The target is a DUF4186 domain-containing protein from Actinomycetes.

Target sequence: MTSSPDPRSLDQLLDALARQPFRARFHLRGRDRATAGLKGPATLRWHAYDLIAKRLAPAEPYKDGRQTPYRGHPVFVAQHATATCCRSCLQRWHGIPKGRTLTRDEHVYVVDVICHWIAREMAGGAFSGQDPCRADPDHEIS

Starting binder: MSKSEKASEFNVTMEKYHNAAHYITKRILEKLGFSPSEIEEILEVLDDSFLDNIEALMEYLGFSDY

Structure prediction before any mutation:
């Protein structure tokens, strides 16, 4: 039923999330940014898939009540920025019901969202005033 | 409520509280006459400090990861 979102849909969702002050505070900085750069996108995708399988996908993740850390791994930061950090957030922002294990398509979708956010973050970063990837979108043509 | 449900609701509640505190503080700083750029810088400091406080509370309540 649900197909994978196109990149424009993901960009619109991520922009909406970034308008929330809480979600806007999550950026790859320091050690987490360095880890993301060192590992690269293919490795991070596998890490995201494995972490989501263990920590988010089950019908009742972490029965001991533990929550996704705010930092310590690029995937954890991305989960908070994208509202894929817990099943309640996943339901509220992504429409994926809690109370059951994620389907394979839902699992892939969550990983896609996380990896897309990481890619945008590494391309643009949190550096205001220095955004070479967005320095001149019209480049004198406008 | 299960511990997992309490932790989830706590996280959602703290997110909403953070957003509310951000906008209330922004409004106060505007009334005090700070410029938009000054307000942005102050809110970044406040928001980062708020995350640290939420993290400490999650640890205290036993909701944090290992």
């Amino acid at each position: 039923m649900t197909s994978s979102p196109d990149p424009r849909s993901l960009d619109q969702l991520l922009d909406a999330l970034a308008r929330q002050p809480f979600r806007a505070r999550f950026h790859l900085r320091g050690r987490d940014r360095a880890t993301a750069g060192l590992k690269g996108p293919a490795t991070l995708r596998w890490h995201a898939y494995d972490l989501i399988a263990k920590r988010l996908a089950p019908a009742e993740p972490y029965k001991d009540g533990r929550q996704t850390p705010y930092r310590g791994h690029p995937v954890f930061v991305a989960q908070h920025a994208t509202a894929t950090c817990c099943r309640s957030c996943l339901q509220r922002w992504h429409g994926i019901p809690k109370g059951r294990t994620l389907t394979r398509d839902e699992h892939v979708y969550v990983v896609d969202v996380i990896c897309h956010w990481i890619a945008r973050e590494m391309a643009g970063g949190a550096f205001s005033g220095q955004d070479p990837c967005r320095a001149d979108p019209d480049h004198e043509i406008s | 409520m299960s511990k997992s449900e309490k932790a989830s609701e706590f996280n959602v509640t703290m997110e909403k509280y953070h957003n509310a505190a951000h906008y209330i503080t922004k409004r106060i700083l505007e009334k005090l006459g700070f410029s938009p750029s000054e307000i942005e810088e102050i809110l970044e400091v406040l928001d980062d400090s708020f995350l640290d406080n939420i993290e400490a509370l999650m640890e205290y309540l036993g909701f944090s990861d290992y």

Every structure and binding outcome here is computed, and none has been measured.

The first variant combines N19->L and D65->E. Binder N19 hydrogen-bonds to target Q20 and the F22 backbone and rests on P21, while binder D65 pairs with target R55 and touches P69. With these replacements, binding is predicted to weaken sharply. No reliable complex emerges, and the starting design remains the parent. Leucine cannot make asparagine's side-chain hydrogen bonds, a plausible cost, though the longer acid may also matter.

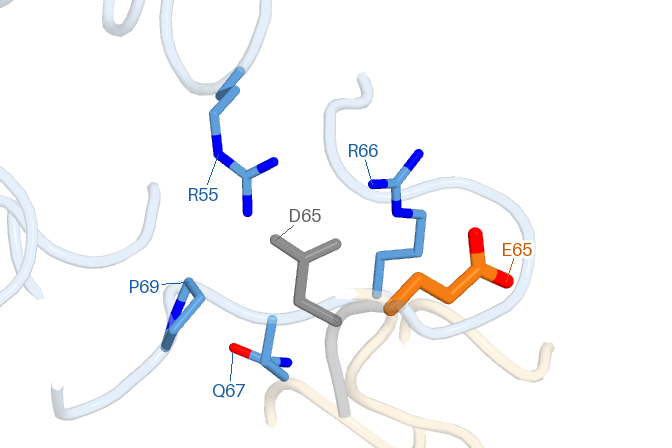
D65->E near target R55, R66, Q67 and P69, with old side chains gray, new ones orange and target residues blue in the close-ups. Each close-up shows one of several predicted models, with close polar atoms joined by dashes; the text follows the consensus of the predictions, so the two can differ.

H18->F changes a residue in the binder's first helix that lies against target F22. Predicted affinity rises greatly, and this variant becomes the parent. F18 contacts target P21 and R25 as well as F22, so the larger, nonpolar ring probably covers this patch better. Elsewhere, binder N11 gains a hydrogen bond to target Q67, and binder Y66 engages target P69 and the Y70 backbone.

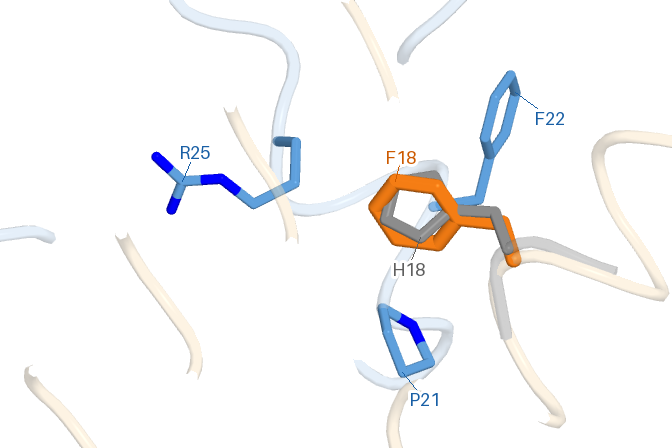
H18->F beside target P21, F22 and R25.

Next come F18->H, Y23->N, F63->L and D65->R. Binder F18 covers the patch just described, Y23 contacts target P21 and the R19 backbone, F63 bonds backbone to backbone with target Q67, and D65 pairs with target R55 and R66. For modelled binding, this is a large step backward. H18 keeps only F22, and the other new residues merely graze the target. Giving up the phenylalanine likely hurts, as may substituting a positive charge for an arginine-binding acid.

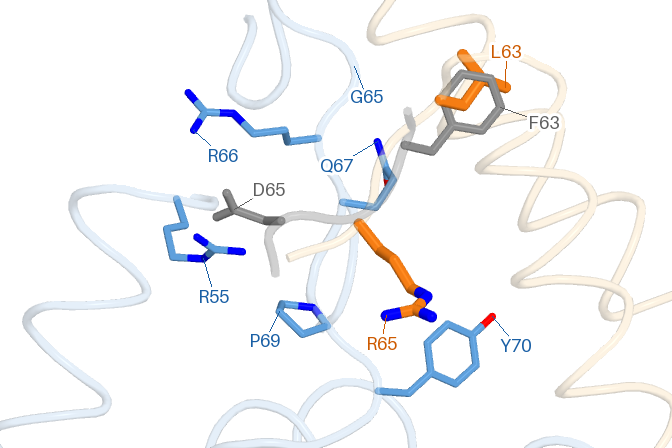
D65->R and F63->L with target R55, G65, R66, Q67, P69 and Y70.

E44->Y and E55->L alter the binder's second helix, where E44 forms a salt bridge with target R25, and E55 forms one with R71 while touching Y70. Computed affinity after the change is much reduced. Y44 still meets R25 and L55 still meets Y70, but both salt bridges vanish, suggesting that packing cannot stand in for charge pairing here.

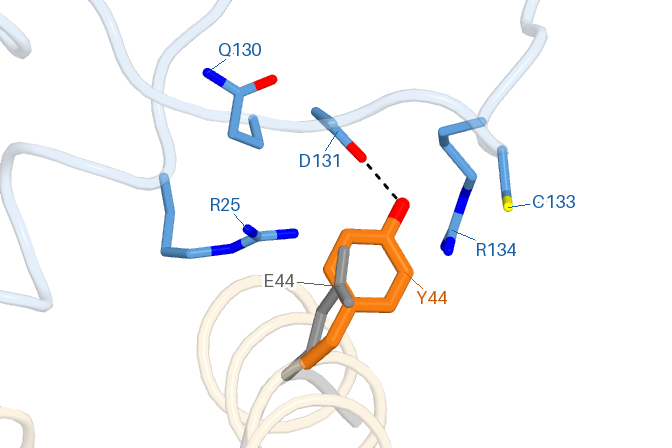
E44->Y with target R25, Q130, D131, C133 and R134.

S4->N, A7->L, N19->H and Y66->L arrive together. Binder S4 bonds to the target's Y62 backbone, A7 sits against G65 and Q67, N19 holds Q20 through F22, and Y66 engages P69 through R71. With this set, binding is expected to weaken greatly. N4 shifts to the target's G65 backbone, and L7 lies on R66 and Q67. H19 keeps the F22 backbone bond but loses Q20, and L66 disengages. Any of these could contribute.

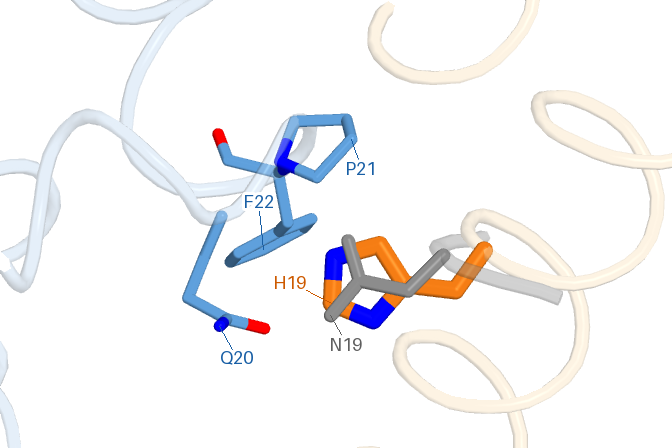
N19->H beside target Q20, P21 and F22.

N19->Q and Y66->H revisit the binder residues that hold target Q20 through F22 and P69 through R71. Predicted affinity falls far below the parent's. Q19 retains F22 but loses Q20 and P21, while H66 finds no lasting partner. Glutamine has the same amide as asparagine, so its extra length may spoil the fit, although the tyrosine's loss could also be responsible.

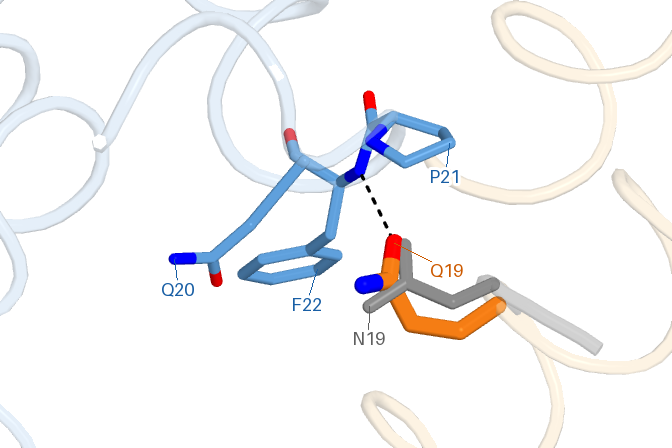
N19->Q beside target Q20, P21 and F22.

The next pair is A7->S and K16->I. Binder A7 touches target G65 and Q67. K16 has no stable contact in the parent, though it lay near target R92 in the starting design. In modelled binding, the pair is an improvement and is carried forward. S7 hydrogen-bonds to Q67 and the G65 backbone, I16 lies against R92, and binder E15 gains a bond to target W93. A small hydroxyl seems to suit the target loop, and removing a positive charge near arginine may help too.

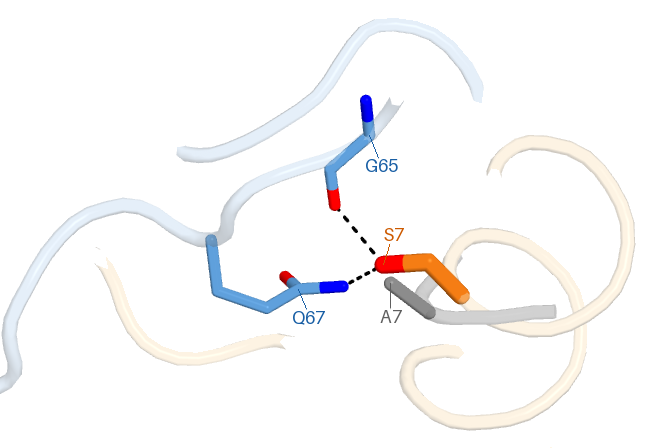
A7->S beside target G65 and Q67.

S49->A changes a second-helix binder residue with no persistent target contact. Expected affinity is about unchanged, so the parent stays. Alanine makes no lasting contact either, which probably explains the indifference.

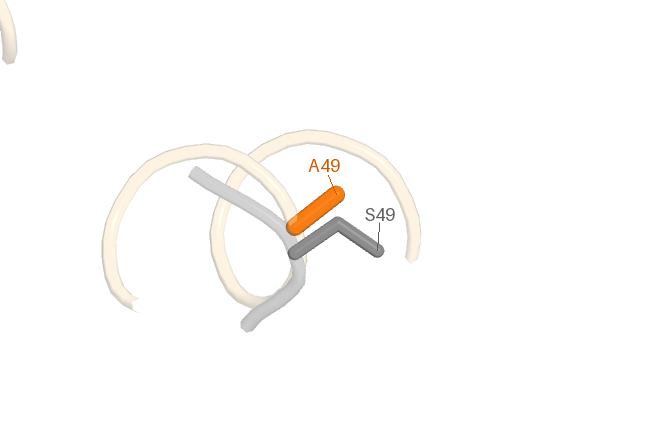
S49->A, with no target residue near enough to draw.

D47->E and F63->T affect binder residues that touch target R25 and bond to the Q67 backbone, respectively. Once both are introduced, binding is predicted to weaken substantially. E47 gains a salt bridge with R25, but T63 loses contact and binder S7 loses its bond to the target's G65 backbone. Phenylalanine may help position the binder's tail, and the added salt bridge does not rescue the variant.

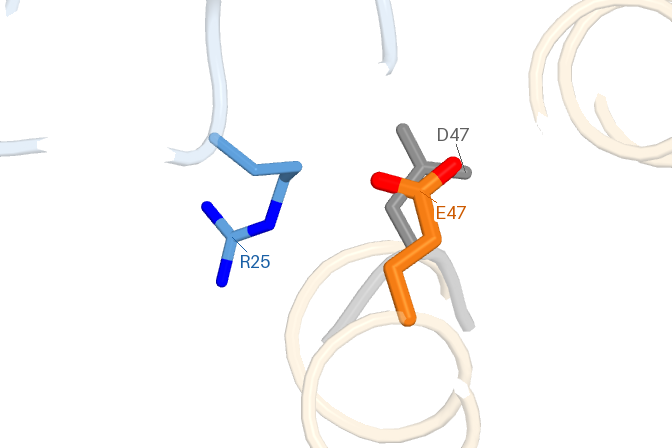
D47->E beside target R25.

Y17->V, Y23->N, D52->E and M58->I form the next variant. Binder Y17 and D52 lack stable contacts, Y23 meets target P21 and the R19 backbone, and M58 rests on target Q67 and Y70. Computed affinity increases, making this the parent. I58 keeps methionine's partners, N23 only brushes P21, and V17 and E52 remain unengaged. Binder S8 gains a bond to the target's S88 backbone, but the replaced residues' contacts do not explain the gain. Y23->N also appeared in an earlier losing variant, so a group's failure need not condemn each member.

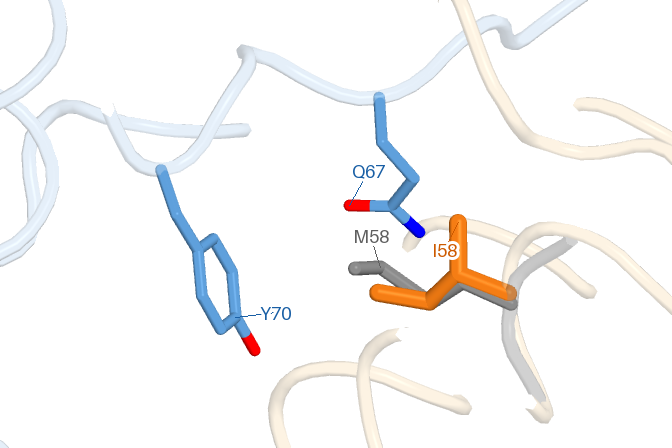
M58->I beside target Q67 and Y70, with the old binder overlaid on the new pose.

E44->D and D48->F replace binder acids that each pair with target R25. For predicted binding, this is a major setback, and no dependable pose results. Shortening one acid and removing the other probably disrupts the charge pairing around R25.

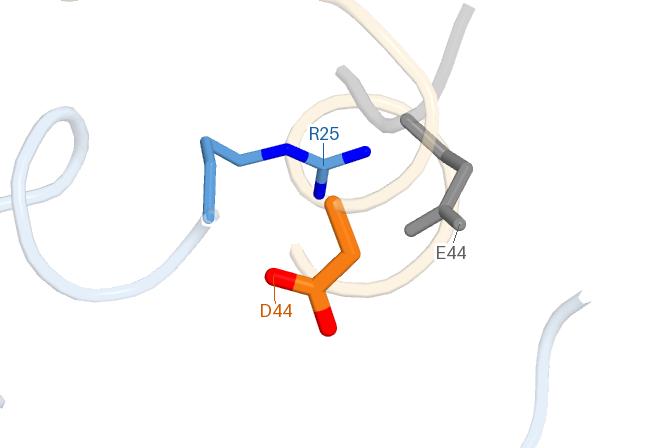
E44->D near target R25, overlaid on the parent's pose.

Y66->F removes the hydroxyl from the binder's last residue, which now only skims target P69. Modelled affinity is essentially the same, and the parent is kept. F66 has no stable contact. The hydroxyl appears dispensable in this parent, though that says little about removing the ring in earlier ones.

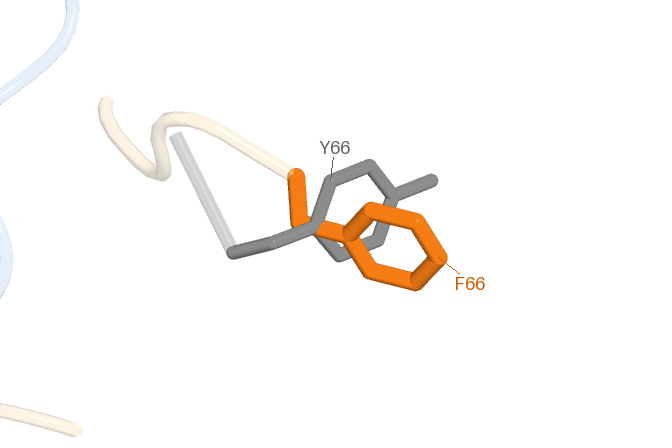
Y66->F, with no target residue near enough to draw.

N11->F and D65->Q come next. Binder N11 bonds to target Q67 and touches C86, while D65 pairs with target R55 and R66. With both replaced, binding is expected to weaken markedly. F11 lies on Q67 and Y70, and Q65 on P69. The lost hydrogen bond and salt bridges are likely costs that this packing fails to repay.

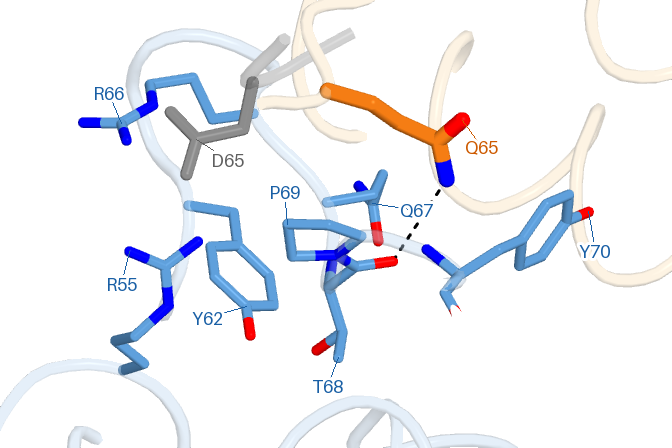
D65->Q with target R55, Y62, R66, Q67, T68, P69 and Y70.

F18->K and N53->T pair a binder residue covering target P21, F22 and R25 with one that has no regular contact. Predicted affinity drops steeply, and the complex cannot be placed reliably. Lysine is the likelier cause, since it would bring a positive charge to a largely nonpolar patch beside arginine.

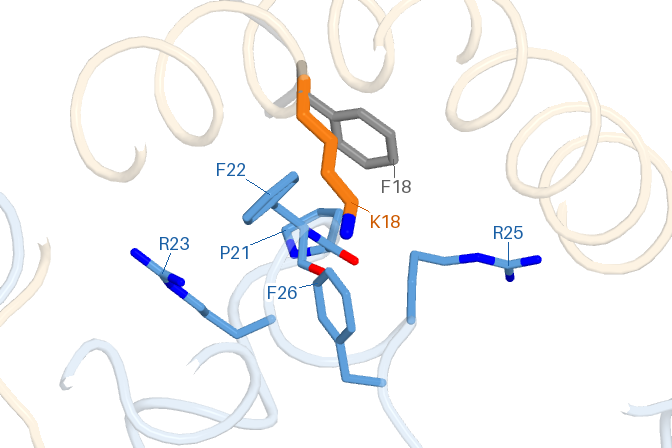
F18->K near target P21, F22, R23, R25 and F26, overlaid on the parent's pose.

I16->W and H22->I change binder residues resting on target R92 and P21, respectively. In computed binding, this is a large step back, with no trustworthy pose. Tryptophan may be too bulky, or isoleucine may fit against proline less well than a flat ring does.

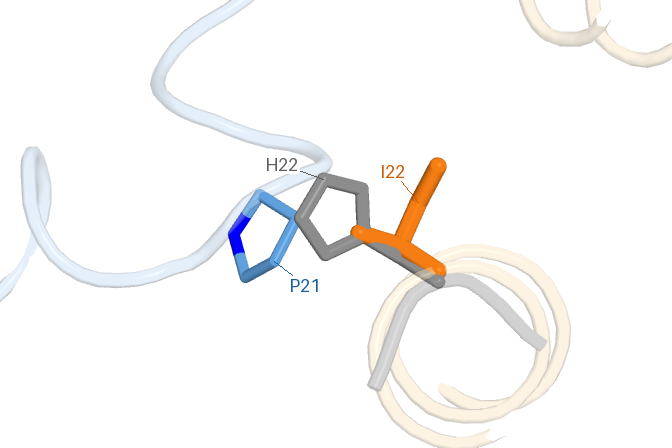
H22->I near target P21, overlaid on the parent's pose.

F18->M and D48->L replace the binder's ring on target P21, F22 and R25 and an acid paired with R25. Expected affinity is greatly reduced, again without a reliable pose. Flexible methionine may not reproduce the ring's fit, and leucine cannot form the salt bridge, but the effects cannot be separated.

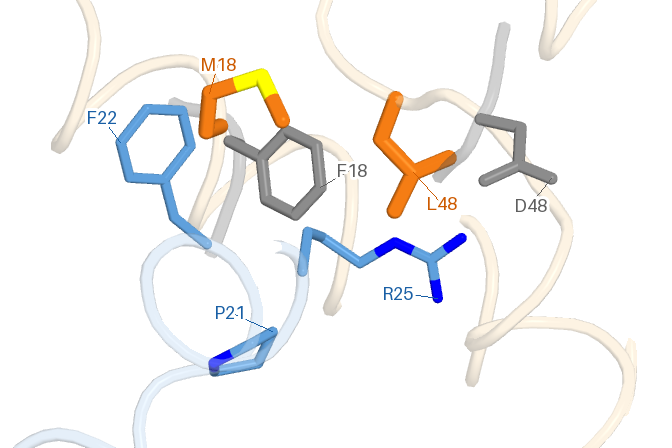
F18->M and D48->L near target P21, F22 and R25, overlaid on the parent's pose.

The best design carries A7->S, K16->I, Y17->V, H18->F, Y23->N, D52->E and M58->I. It has a confidently modelled interface and is predicted to bind far better than the start.

Final binder: MSKSEKSSEFNVTMEIVFNAAHNITKRILEKLGFSPSEIEEILEVLDDSFLENIEALIEYLGFSDY

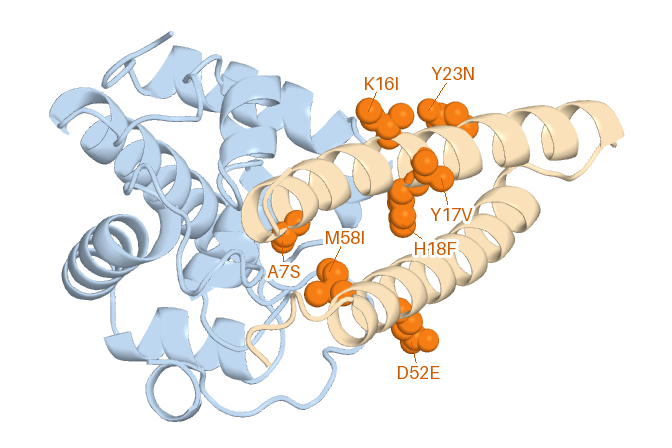
The final complex, with the target pale blue, the binder pale orange and side chains that differ from the start as orange spheres.

The predictions favor nonpolar cover for target P21, F22, F26 and Y70. Phenylalanine at binder position 18 is the only gain traced to a single replacement, and binder H22, L51 and I58 complete that cover. They also favor compact polar residues where the target offers hydrogen bonds: binder S7 and N11 at the G65 to Q67 loop, and N19 at Q20 and the F22 backbone. Binder I16 lies against target R92, and F63 accompanies the tail's backbone bond to Q67.

The target's arginines are best met by acids in these models: binder E15 for R23, E44 and D48 for R25, E55 for R71, and D65 for R55 and R66. The predictions discourage neutralizing acids at binder positions 44, 48, 55 and 65, adding positive charge at 18 or 65, and replacing F18, N19 or F63, although these warnings rest mostly on combined replacements.